Client: A methionine sits on a helix in the site we are looking at, on an EthD domain-containing protein from Actinomycetes. How do mutations in a 78-residue minibinder fare against this surface?

Target: MTVKVVGLYGQPADPAGWERRYAEDHLPLAAAIPGLRAQRAAKVHGTADGSESPFYLVGELVFDDVDAVQAGMSSPEGQAAATNFAELAPPGSLLLVVEETFDRTF

Starting binder: GKKKSKKISAKQFLRLQNIVIQAAANGKLSKEDAKELFQLMAEFATDPDPSEYKKALKKIFEKIDDKELRDRALSILQ

Consultant: The structures and outcomes I describe all come from computational predictions assessed at the interface, not from measurements. The binder lays two helices across the target's M73 and its neighbors. Each mutant is compared with the parent, the best design so far.

Client: Is it true that S9Y would leave binding unaffected?

Consultant: No, predicted binding drops. The binder's S9, in a loop, only grazes the target's Q70. The mutant cannot be placed reliably, so the cause is unclear.

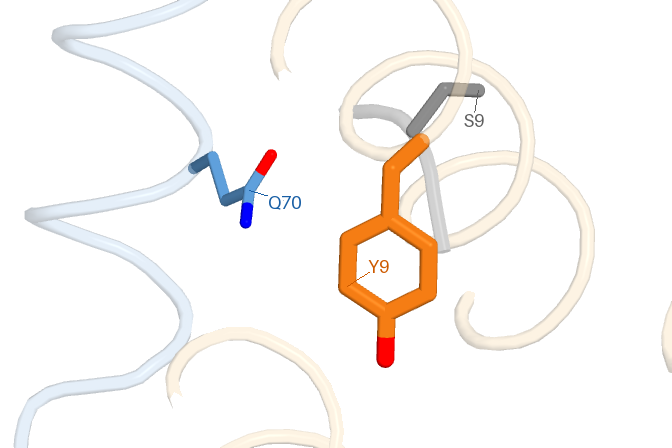
S9Y near the target's Q70, with the old side chain gray, the new one orange and target residues blue. Only one of the repeated predictions is pictured each time, with dashes for its possible hydrogen bonds; a bond that most other predictions lack is treated as absent in the text.

Client: Does I21F help or hurt?

Consultant: Neither, in the model. I21, on the binder's first helix, rests on the target's A82 and F85. Phenylalanine also reaches L95, and the binder's F38 picks up A86, but the extra contact brings no clear gain.

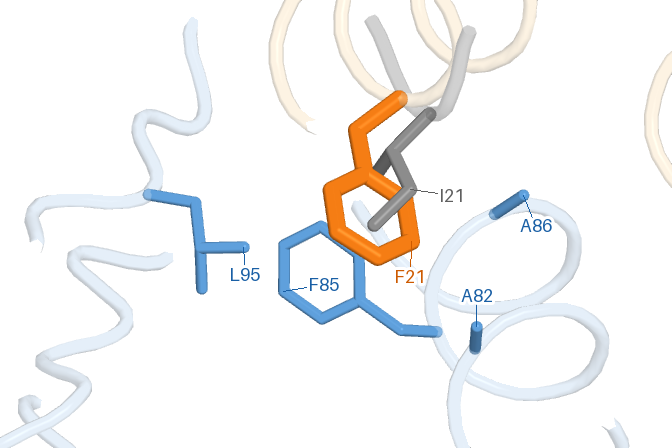
I21F with the target's A82, F85, A86 and L95.

Client: Is N26P worse at binding than the parent?

Consultant: Yes, it is predicted to be far worse. N26 hardly meets the target's P91 and G92, and the mutant has no dependable placement. Proline lacks a backbone amide hydrogen and may disrupt the first helix.

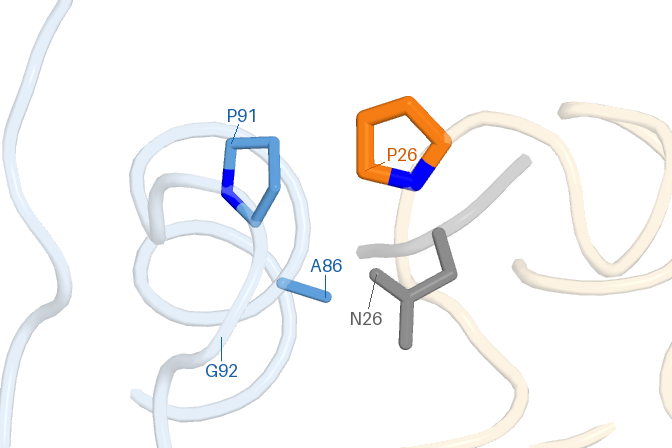
N26P with the target's A86, P91 and G92.

Client: Does N18W with Q39T sacrifice binding strength?

Consultant: Yes, predicted strength falls. The binder's N18 lies against the target's L95 and hydrogen-bonds to its backbone, while Q39, on the second helix, brushes Q79. The mutant's arrangement is uncertain, and neither mutation can be singled out.

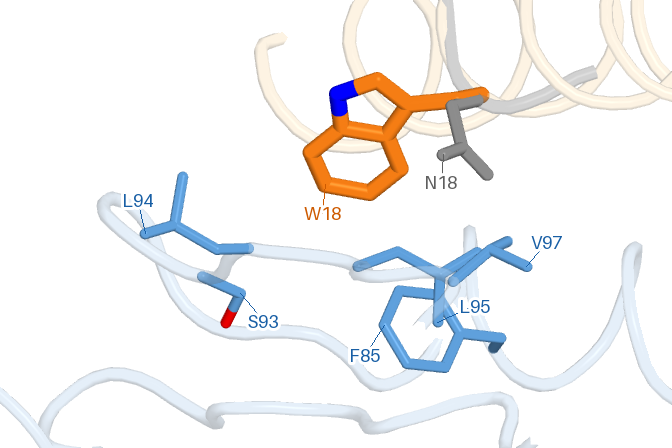
N18W with the target's F85, S93, L94, L95 and V97.

Client: Which way does A10P with A42H shift affinity?

Consultant: Downward, by prediction. The binder's A10 nestles against the target's V66 and Q70, and A42 against S74. Either small residue could be hard to replace, but no trustworthy arrangement emerges to tell us.

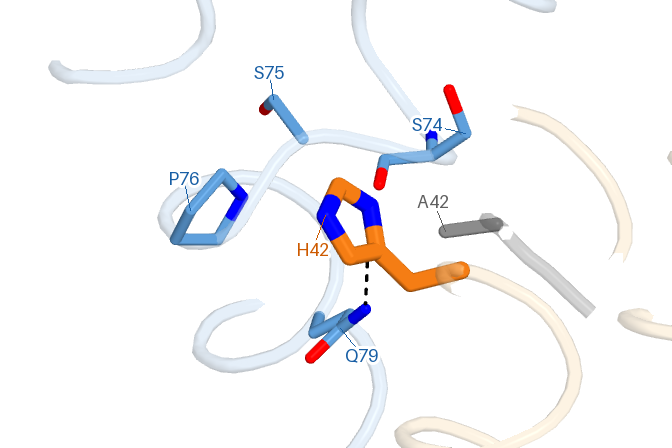
A42H with the target's S74, S75, P76 and Q79.

Client: Would Q17F with Q39Y leave binding unchanged?

Consultant: No, predicted binding rises, and this becomes the parent. The binder's Q17 touches the target's M73, whereas F17 spans M73, A82 and L95, a nonpolar patch that plausibly suits it. Y39 still only skims Q79, though the pair must share the credit.

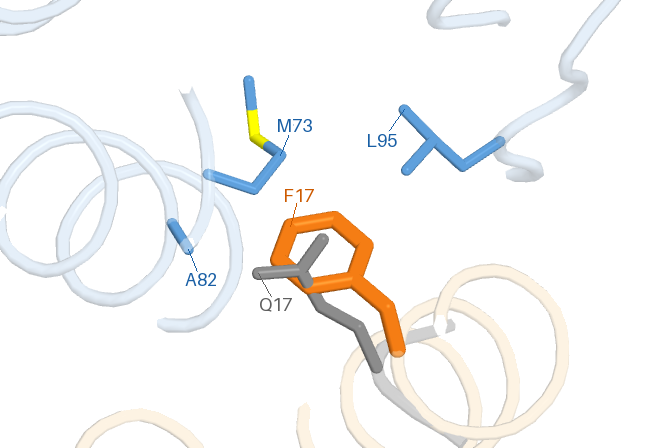
Q17F with the target's M73, A82 and L95.

Client: Does K31I help or hurt?

Consultant: It helps in the model and is carried forward. Both side chains, on the second helix, meet the target's A86 and E87, while the binder's F38 trades T83 for Q79. Lysine shows no salt bridge to E87, so this spot may reward nonpolar packing more than charge.

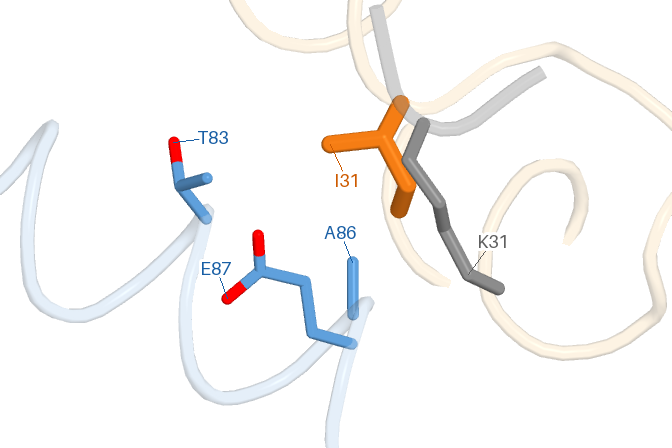
K31I with the target's T83, A86 and E87.

Client: Is F13N with Y39H worse than the parent?

Consultant: Yes, it is predicted to be worse. The binder's F13 leans on the target's Q70, but asparagine scarcely reaches Q70 or S74, and I21 loses L95. H39 stays marginal at Q79. Losing the large ring at 13 is a plausible cause, though not an isolated one.

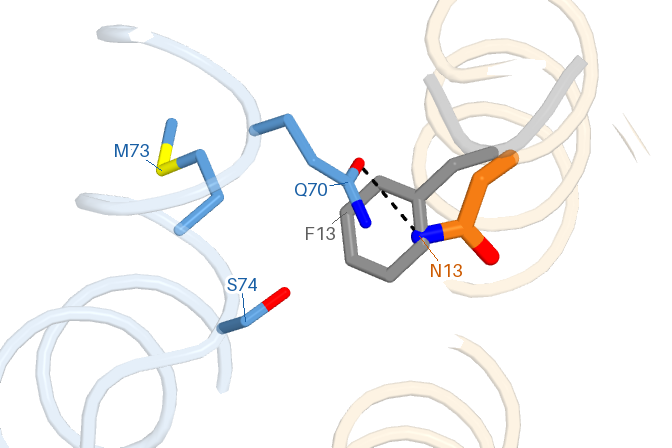
F13N with the target's Q70, M73 and S74.

Client: Does L14Y cost binding strength?

Consultant: Yes, computed strength declines. The binder's L14 bridges the target's V69, in a helix, and V97, in a strand. Tyrosine keeps only V97, suggesting that its long, polar-tipped ring fits poorly between the valines.

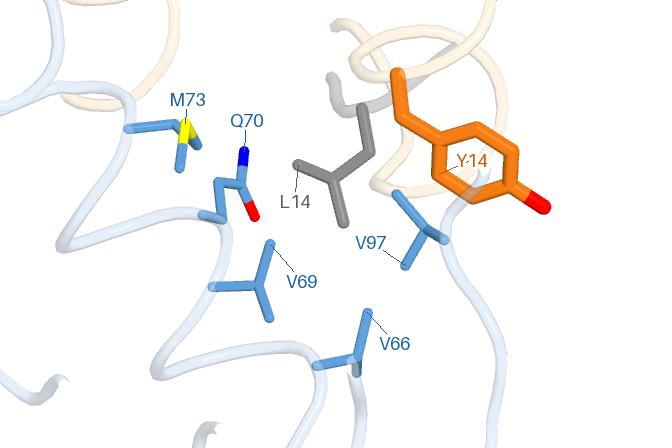
L14Y with the target's V66, V69, Q70, M73 and V97.

Client: Predict how Y39Q with A42H shifts affinity.

Consultant: Downward; affinity likely drops. H42 hydrogen-bonds to the backbone of the target's S74, the restored Q39 remains peripheral at Q79, and the binder's F17 loses L95. Both mutants containing A42H fare worse, which hints at crowding, but each has another mutation.

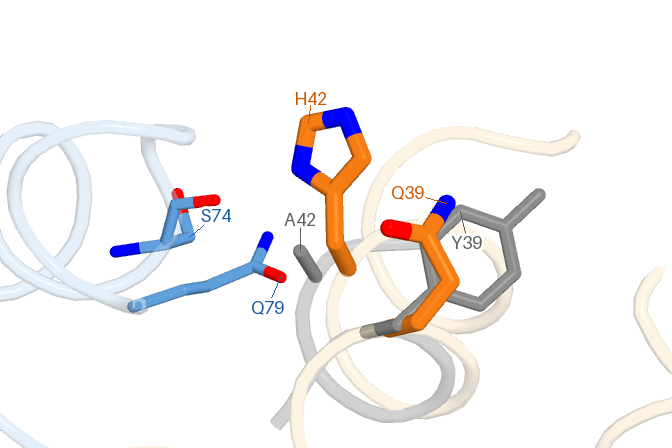
A42H and Y39Q with the target's S74 and Q79.

Client: Is it true that A25V would make no difference?

Consultant: No, predicted binding improves, making this the parent. A25, on the first helix, only grazes the target's A86 and A89, while valine settles against F85 and A89, probably filling spare nonpolar space. The gain comes even though the binder's L14 loses V97 and N18 loses L95, hydrogen bond included.

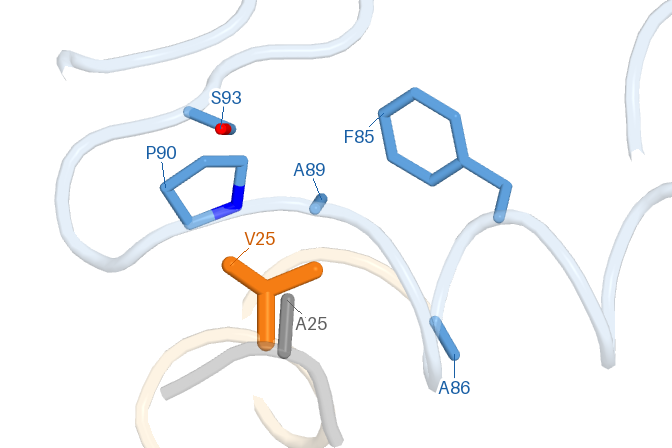
A25V with the target's F85, A86, A89, P90 and S93.

Client: Does K35H help or hurt?

Consultant: Neither, by prediction. K35, on the second helix, rests on the target's T83. Histidine keeps that contact and adds a hydrogen bond, which may merely replace one with water.

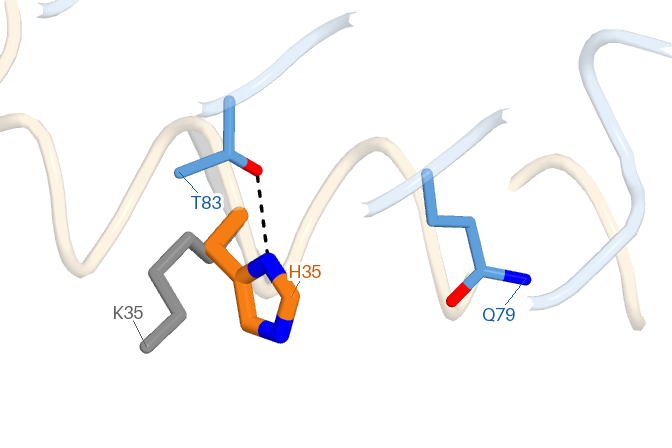
K35H with the target's Q79 and T83.

Client: Does the F17L mutant bind less well than the parent?

Consultant: No, it is modelled as about equivalent. Leucine keeps the target's M73 but gives up A82 and L95. Perhaps covering the methionine with something nonpolar matters more than the ring's reach.

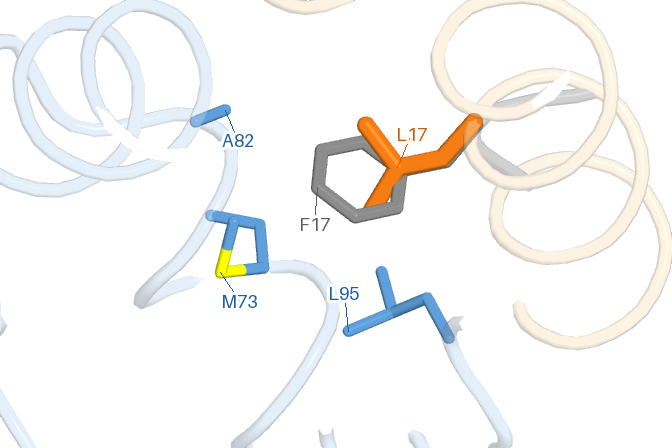
F17L with the target's M73, A82 and L95.

Client: Does A10P with A45L sacrifice strength?

Consultant: No, predicted strength is roughly preserved. P10 keeps the target's V66 and Q70, and L45 presses on Q70, which alanine hardly reaches. The binder's F13 gains S74, and I21 gains A82. Proline may be tolerated because it sits at the start of the helix, although the two mutations could offset each other.

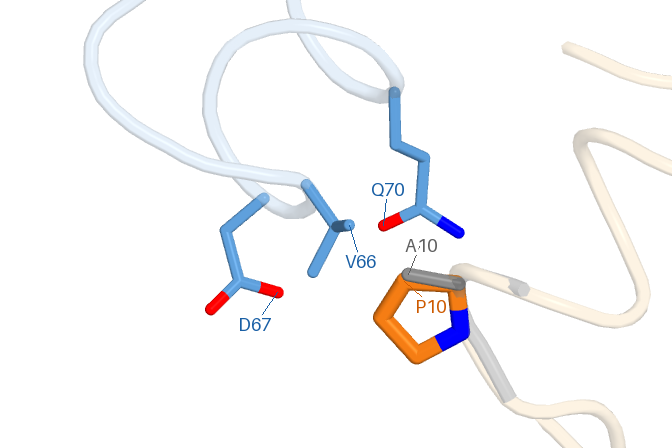
A10P with the target's V66, D67 and Q70.

Client: In which direction does F38I move affinity?

Consultant: Downward, in the model. Isoleucine meets the target's Q79 and A82 just as phenylalanine does, and the binder's I21 gains A82, so the contacts don't explain it. A flat ring may simply cover this helix face better.

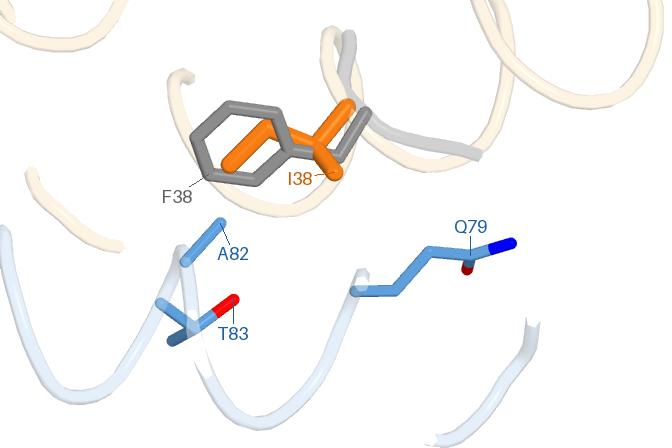
F38I with the target's Q79, A82 and T83.

Client: Would A10L with F13L leave binding unaffected?

Consultant: No, predicted binding drops sharply. L10 retains the target's V66 and Q70, but L13 has no stable contact. The binder's L14 swaps V69 for V97, V25 loses F85, and F38 loses Q79, although N18 regains L95 and its hydrogen bond. Added bulk at 10, the missing ring at 13, or both may shift the binder's seating.

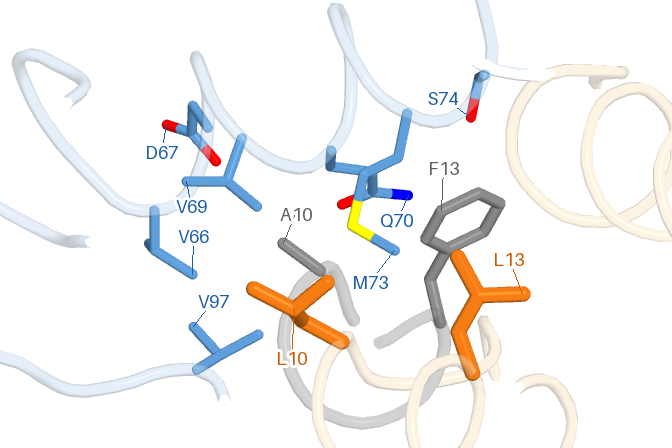
A10L and F13L with the target's V66, D67, V69, Q70, M73, S74 and V97.

Client: Does F38Y with Y39A help or hurt?

Consultant: It hurts badly in the prediction. Y38 keeps the target's Q79 and A82 and adds T83, A39 remains at the fringe of Q79, and the binder's Q22 gains a hydrogen bond to the backbone of S93. Those contacts don't account for the loss. Burying a hydroxyl at 38 or removing the ring at 39 could be responsible.

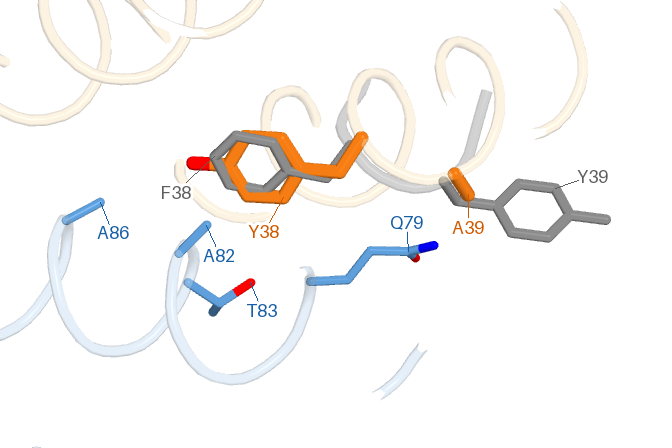
F38Y and Y39A with the target's Q79, A82, T83 and A86.

Client: Is A45E worse than the parent?

Consultant: No, predicted binding is about the same. Alanine and glutamate alike only brush the target's Q70, so this edge of the second helix seems permissive.

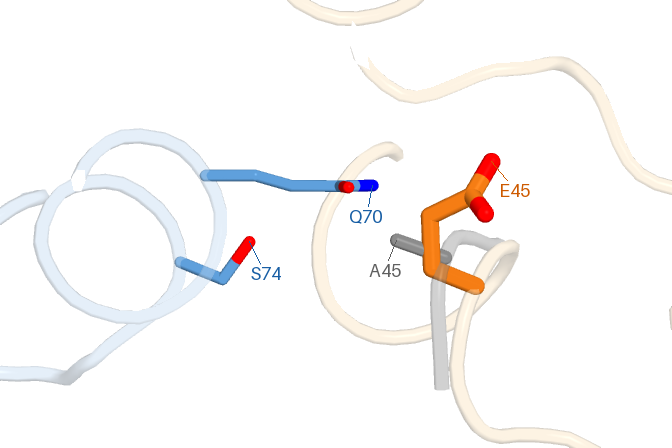
A45E with the target's Q70 and S74.

Client: Which design comes out best overall?

Consultant: The one carrying Q17F, A25V, K31I and Q39Y. It is predicted to bind far better than the start, with a confidently modelled interface.

Final binder: GKKKSKKISAKQFLRLFNIVIQAAVNGKLSIEDAKELFYLMAEFATDPDPSEYKKALKKIFEKIDDKELRDRALSILQ

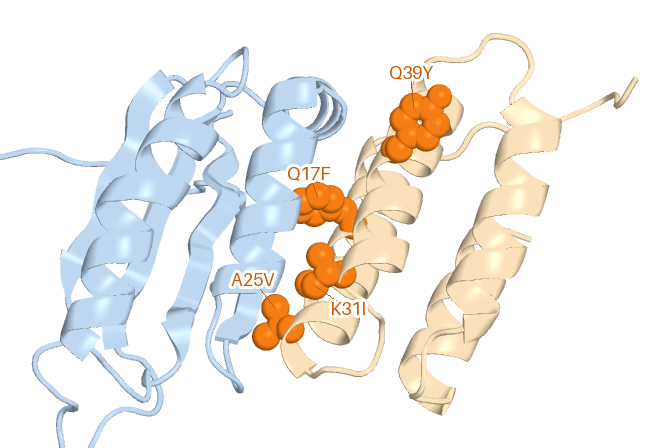
The final complex, with the target pale blue, the binder pale orange and side chains that differ from the start as orange spheres.

Client: So what does this target want from a binder?

Consultant: The predictions favor mostly nonpolar side chains of well-matched size. On the binder's first helix, that means a compact residue at 10 against the target's V66 and Q70, phenylalanine at 13 on Q70, and leucine at 14 on V69. Phenylalanine or leucine at 17 covers M73, isoleucine or phenylalanine at 21 meets F85 and L95, and valine at 25 fits against F85 and A89.

On the second helix, they favor isoleucine at 31 against the target's A86 and E87, lysine or histidine at 35 on T83, and phenylalanine at 38 over Q79 and A82. Alanine at 42 beside S74 and tyrosine at 39 also look worth keeping, though that evidence, like that for 10 and 13, comes from paired mutations.

They argue against proline at 26, tyrosine at 9 or 14, and replacing F38. Extra hydrogen bonds are no reason in themselves to choose a mutation, since no mutant that gains one here is predicted to beat its parent.